Designing a minibinder for a Paenibacillus HEPN domain-containing protein

An asparagine near the start of a helix stands out on this target, a HEPN domain-containing protein from Paenibacillus: three residues of the starting 83-residue minibinder converge on it. Every structure and binding effect here is a computed estimate, and only experiments could confirm it.

Target sequence: MARNWSKTEAHCNHQVDSTPRLQYHDNSTQPRSKHTPAYHMLHTTIMEYHQHANYHLKLAAIMSNHNQFKACLILCDWALSSMIKALYSYKYHSTHLPKELTMNDILPLVHTDTESGLDIALFIGTIQHISSVEEFDQDQTQKPNNIEKLLQRTEEILKEIESRLNLA

Starting binder: MSKEEVIKKFIDALFDELKEEAKKKVKKLKKSGKSSSEINFLKQMFEFLSSKEVREILFKRLKSGSESPEKVAKILFKVLFLI

Each round makes one or two swaps in the incumbent, the best binder so far, and is judged against it. Swapped residues always belong to the binder.

1. Q: Is L82→V a gain or a loss for binding? A: A predicted loss, so leucine stays. From the binder's terminal loop, L82 rests against target N146, K149 and L150. Valine keeps the last two but loses N146, which suggests that leucine's extra reach is useful here.

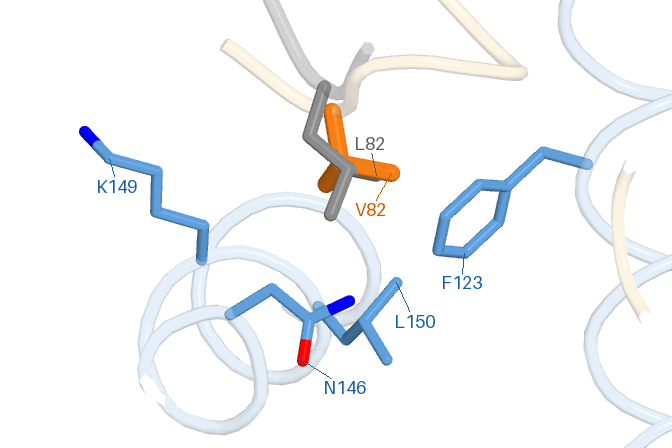
L82→V beside target F123, N146, K149 and L150, with the old side chain gray, the new one orange and target residues blue. In every panel, a dashed line is a polar contact in that particular model; only those that persist from model to model count as bonds in the text.

2. Q: Does E38→K do anything to binding? A: Yes, it is predicted to weaken it greatly, and is dropped. On binder helix 2, E38 hydrogen-bonds to the backbone of target N145 and lies against N146, to which its own backbone also bonds. With lysine, the binder takes a different pose and this residue only grazes target H129 and Q140. Lysine's side chain cannot accept hydrogen bonds as glutamate's can, so the swap probably removes an anchor.

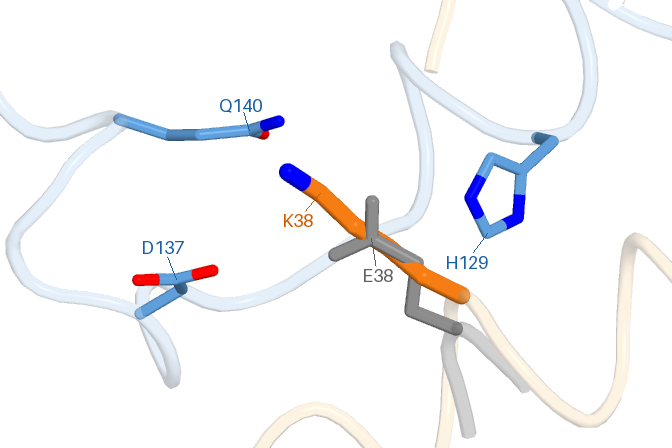
E38→K near target H129, D137 and Q140, with the old binder laid onto the new pose.

3. Q: Before S37→I goes on the order sheet, does it hurt binding? A: No, it is predicted to help, and it joins the incumbent. Serine, on helix 2, hardly reaches target loop residue P144, whereas isoleucine settles against it. Binder S35 also gains contact with target Q142, and binder E38 with target N145. A nonpolar side chain plausibly suits the proline ring better than a hydroxyl does.

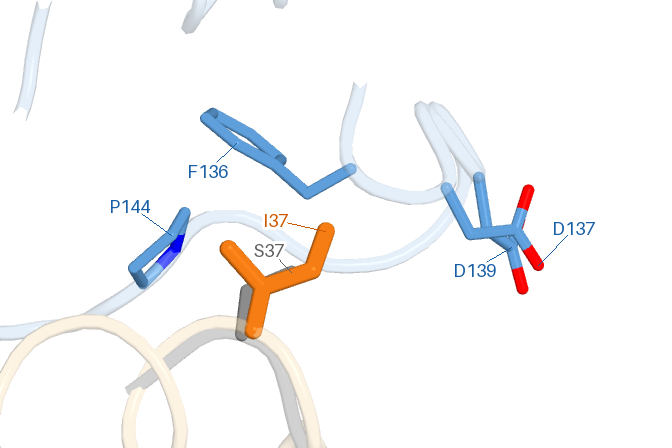
S37→I with target F136, D137, D139 and P144.

4. Q: At best estimate, does E53→F/R61→S strengthen, weaken or preserve binding? A: It weakens it, by this prediction, and neither swap is kept. Both lie on helix 3. Phenylalanine leans on target M103 as glutamate did, while serine gives up arginine's faint contacts with target L107, S116 and L118. These small differences do not show which swap is responsible.

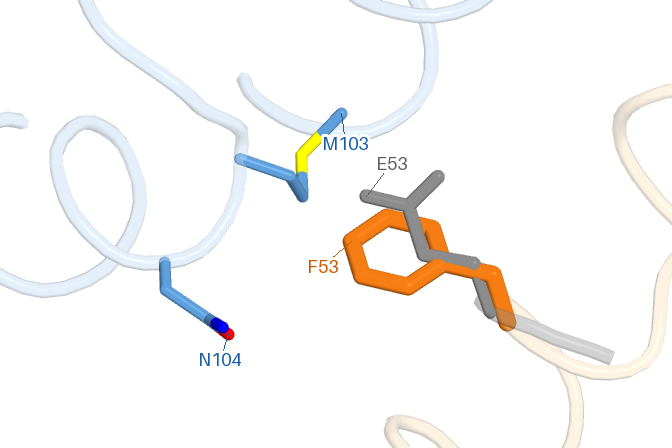
E53→F with target M103 and N104.

5. Q: Could F41→H/L76→Y weaken the interaction? A: Yes, the predicted loss is large, and the incumbent stands. On helix 2, F41 nestles among target L73, F136, P144 and N146. Histidine keeps L73 and hydrogen-bonds to N146 but loses F136 and P144, and binder E38 also parts from that proline. On helix 4, tyrosine presses on target L122, which leucine only brushed. A polar ring in largely nonpolar surroundings may be the problem, though the tyrosine could also contribute.

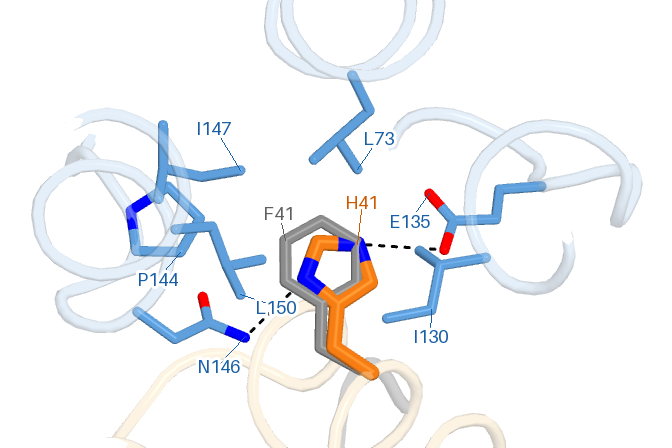
F41→H among target L73, I130, E135, P144, N146, I147 and L150.

6. Q: Would you call E47→H/E67→S a gain or a loss? A: A loss, as modelled, so both are set aside. Position 47, on helix 2, skims target H129 either way. In a binder loop, E67 hydrogen-bonds to target S116 and lies against L118; serine loses the bond and most of that contact. Binder R61 gains contact with target L118, while binder S35 leaves target Q142. The missing hydrogen bond is a plausible cause, but it is not isolated.

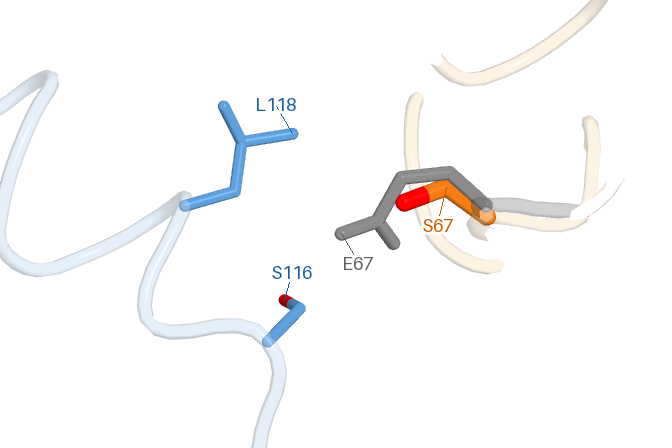
E67→S with target S116 and L118.

7. Q: Does N40→F/F41→I change binding at all? A: Yes, it is predicted to strengthen it, and both swaps join I37 in the incumbent. On helix 2, N40 scarcely meets target F136, while phenylalanine lies against both V133 and F136. Isoleucine at 41 keeps target F136 and N146, trading L73 and P144 for I147. Binder S35 loses its contact with target Q142. The pair seems to cover this hydrophobic patch better, although neither swap can be credited alone.

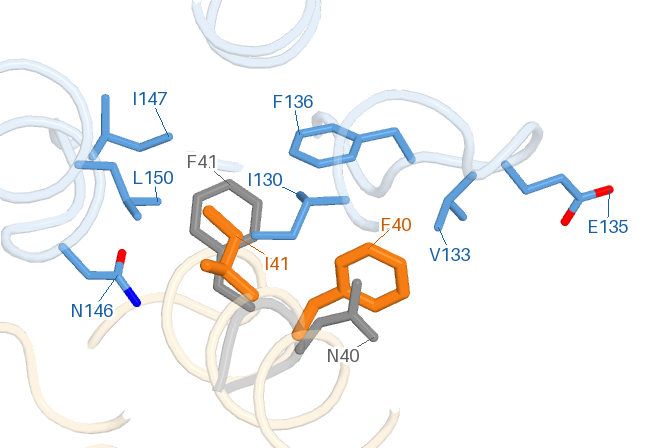
N40→F/F41→I with target I130, V133, E135, F136, N146, I147 and L150.

8. Q: Before ordering I37→A, should we expect binding to suffer? A: No, it is computed to be essentially neutral, and I37 stays. In the incumbent, isoleucine spans target F136, D137, Q138, Q140 and P144, while alanine only grazes D137 and P144. The contacts do not explain why so much packing can be lost so cheaply.

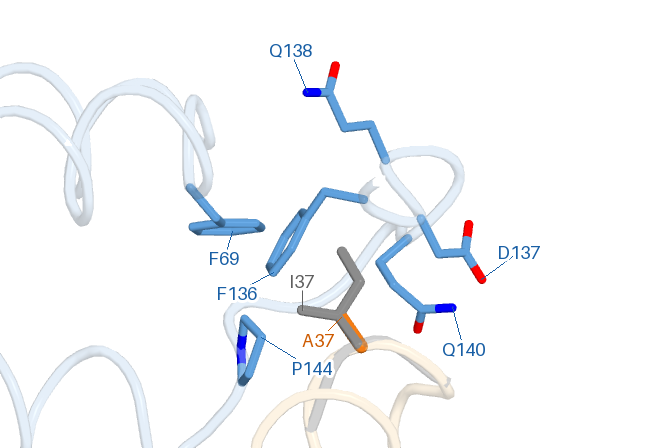
I37→A with target F69, F136, D137, Q138, Q140 and P144.

9. Q: Is E47→M likely to strengthen, weaken or preserve binding? A: It preserves it, by this prediction, and is not adopted. Glutamate has only a glancing contact with target H129, and methionine finds no lasting partner. The negative charge appears to contribute little at this edge of the interface.

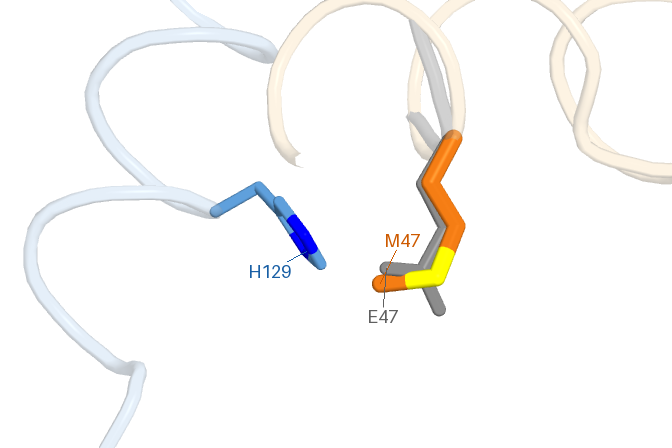
E47→M with target H129.

10. Q: Could E47→K weaken the interaction? A: That is unlikely; predicted binding stays similar, and the incumbent is unchanged. Lysine skims target H129 just as glutamate does. Tolerance of a charge reversal fits a side chain that mostly faces solvent.

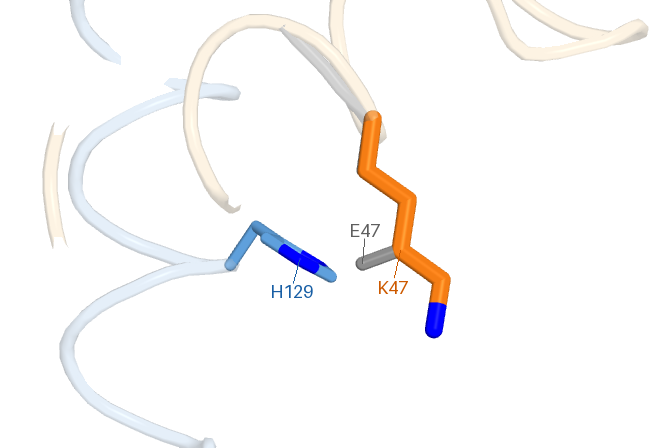
E47→K with target H129.

11. Q: Does Q44→L/E67→D come out as a gain or a loss? A: It is a predicted wash, and neither swap carries forward. On helix 2, Q44 hydrogen-bonds to target H129 and touches V133; leucine instead packs against H129, I130 and V133. Aspartate at 67 retains the bond to target S116 but loses L118. Binder E47 gains a hydrogen bond to target H129, and binder I37 loses target D137. The gains and losses may offset one another.

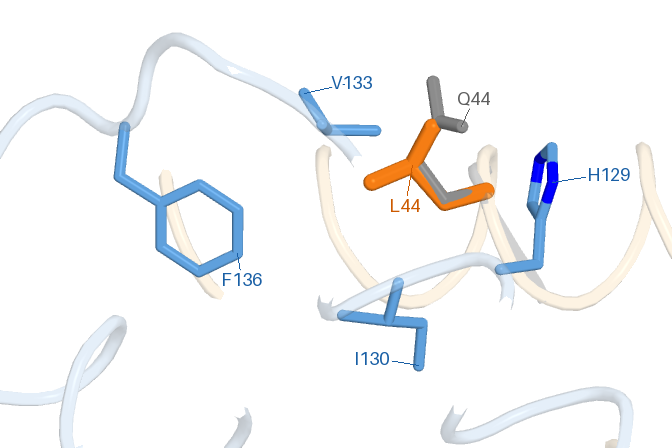
Q44→L with target H129, I130, V133 and F136.

12. Q: Does E38→R/E67→G have any effect on binding? A: Yes, modelled binding weakens sharply, and the pair is discarded. Arginine still touches target N146 but loses both of E38's hydrogen bonds and its contacts with P144 and N145. Glycine lets go of target S116 and L118. Binder I37, I41 and M45 also lose target D137, N146 and L150, respectively. New contacts from binder L82 to target F123 and R153, and from binder I83 to target N146, evidently do not compensate. Round 2 makes a positive residue at 38 the likelier cause, but glycine may add to the cost.

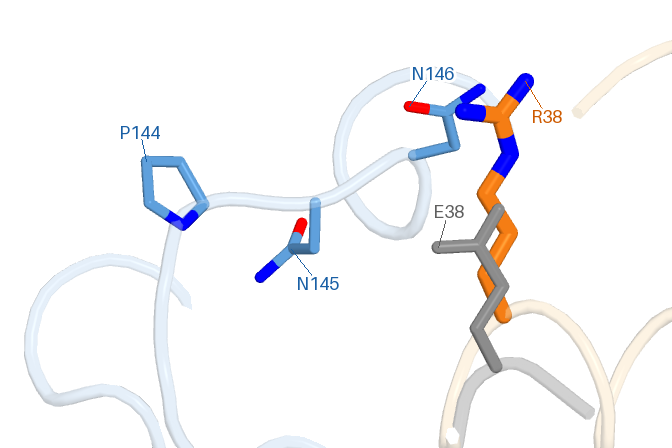
E38→R with target P144, N145 and N146.

13. Q: If R61→I goes on the order sheet, does binding suffer? A: No, the prediction is essentially neutral, and arginine remains. Both side chains rest on target L118, so the charge seems dispensable. Binder S66 gains a hydrogen bond to target H111, binder E67 shifts its packing from target L118 to H111, and the backbone of binder I83 bonds to target R153. Against this, binder I57 loses target L107.

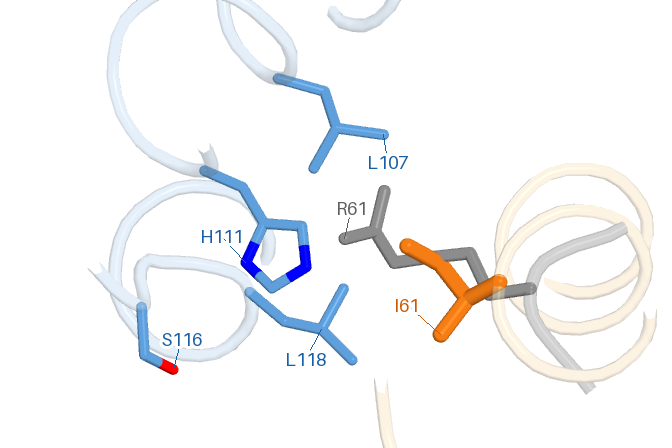
R61→I with target L107, H111, S116 and L118.

14. Q: What is the best estimate for S35→N/L58→M: stronger, weaker or preserved binding? A: Preserved, as computed, so the incumbent holds. At loop position 35, the hydrogen bond moves from target Q140 to Q142. On helix 3, methionine settles onto target L118, which leucine hardly reached. Exchanging one polar partner for another and adding this contact bring no evident net benefit.

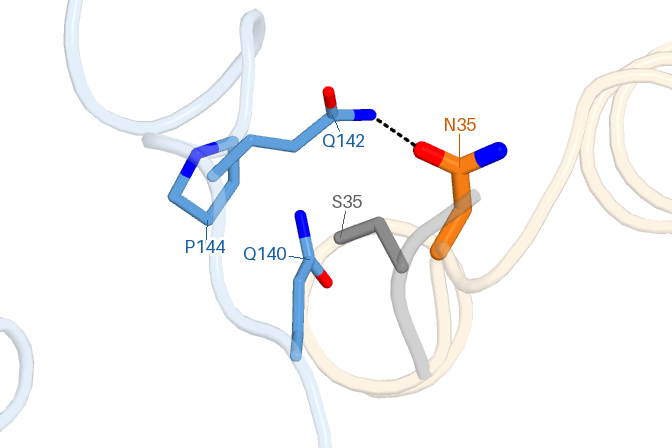
S35→N with target Q140, Q142 and P144.

15. Q: Might E47→R weaken the interaction? A: Probably not; binding is expected to stay similar, and E47 is retained. Arginine gives up the faint contact with target H129 and makes no stable replacement. Together with methionine and lysine, it suggests that this position is permissive.

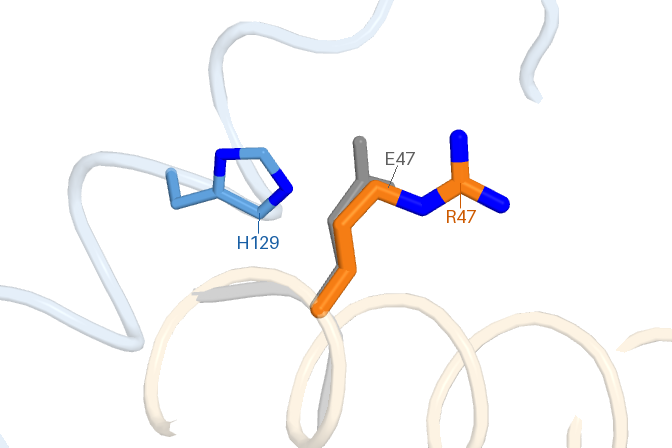
E47→R with target H129.

16. Q: Is M45→I a gain or a loss? A: Seemingly neither in the prediction, and methionine stays. From helix 2, M45 reaches target T126, I130 and L150. The shorter, branched isoleucine keeps T126 and I130, which may be all the hydrophobic contact this position needs.

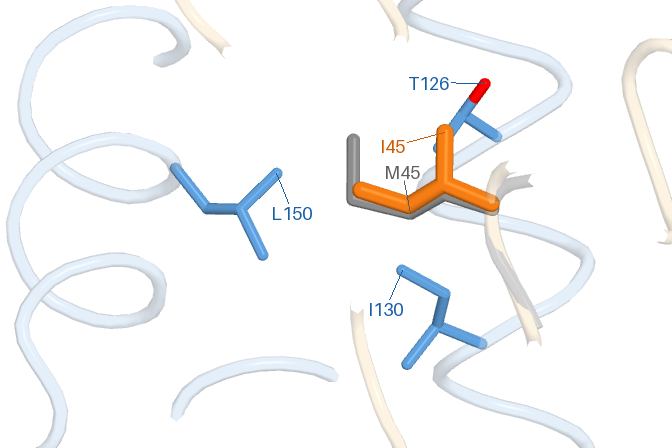
M45→I with target T126, I130 and L150.

17. Q: Does L49→M do anything to binding? A: Not really; it is predicted to be neutral and is not kept. On helix 2, leucine lies against target L122, whereas methionine only brushes T126. Binder S35 gains packing against target Q140. Either that compensates or the leucine's contact matters little.

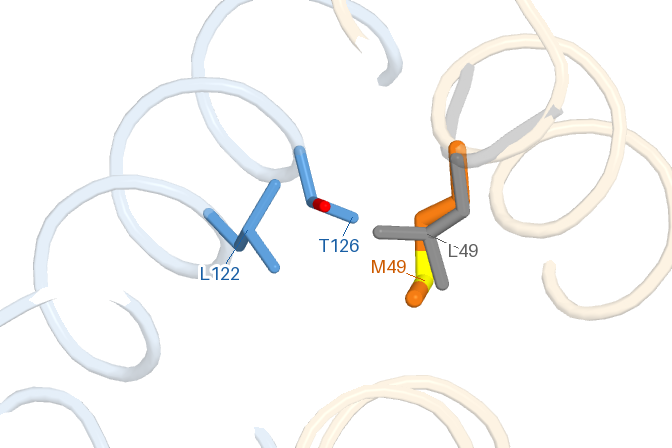
L49→M with target L122 and T126.

The best design overall comes from round 7 and carries S37→I/N40→F/F41→I. Its predicted binding is far better than that of the starting design, and its interface is modelled with confidence.

Final binder: MSKEEVIKKFIDALFDELKEEAKKKVKKLKKSGKSSIEIFILKQMFEFLSSKEVREILFKRLKSGSESPEKVAKILFKVLFLI

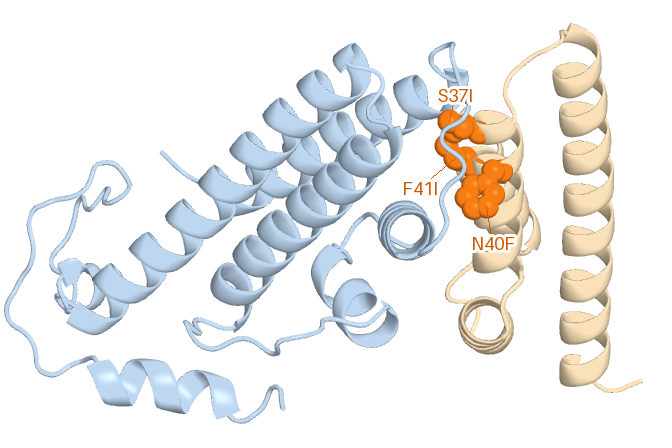
The whole final complex, with the target pale blue, the binder pale orange and the side chains changed by S37→I/N40→F/F41→I as orange spheres.

The predictions favor a binder whose helix 2 sets hydrophobic side chains beside a polar anchor. The anchor is binder E38, hydrogen-bonded to target N145 and N146. Binder F40 and I41 together cover target V133, F136 and I147. Position 37 does well with a nonpolar residue facing target P144, though alanine serves about as well as isoleucine once F40 and I41 are present.

Elsewhere, the predictions favor leucine over valine at binder position 82 and, less certainly, an acidic residue at 67 that can bond to target S116. Binder F48, V54, I57 and I75 supply further packing, and binder K78 forms a salt bridge with target D119, but none of these is varied. Binder positions 45 and 49 accept a similar hydrophobic residue, 61 accepts isoleucine, and 47 tolerates either charge or none.

The clearest thing to avoid is a positive side chain at binder position 38. The pairs F41→H/L76→Y, E53→F/R61→S and E47→H/E67→S are also predicted to weaken binding, the first severely, although the share of each swap is unresolved.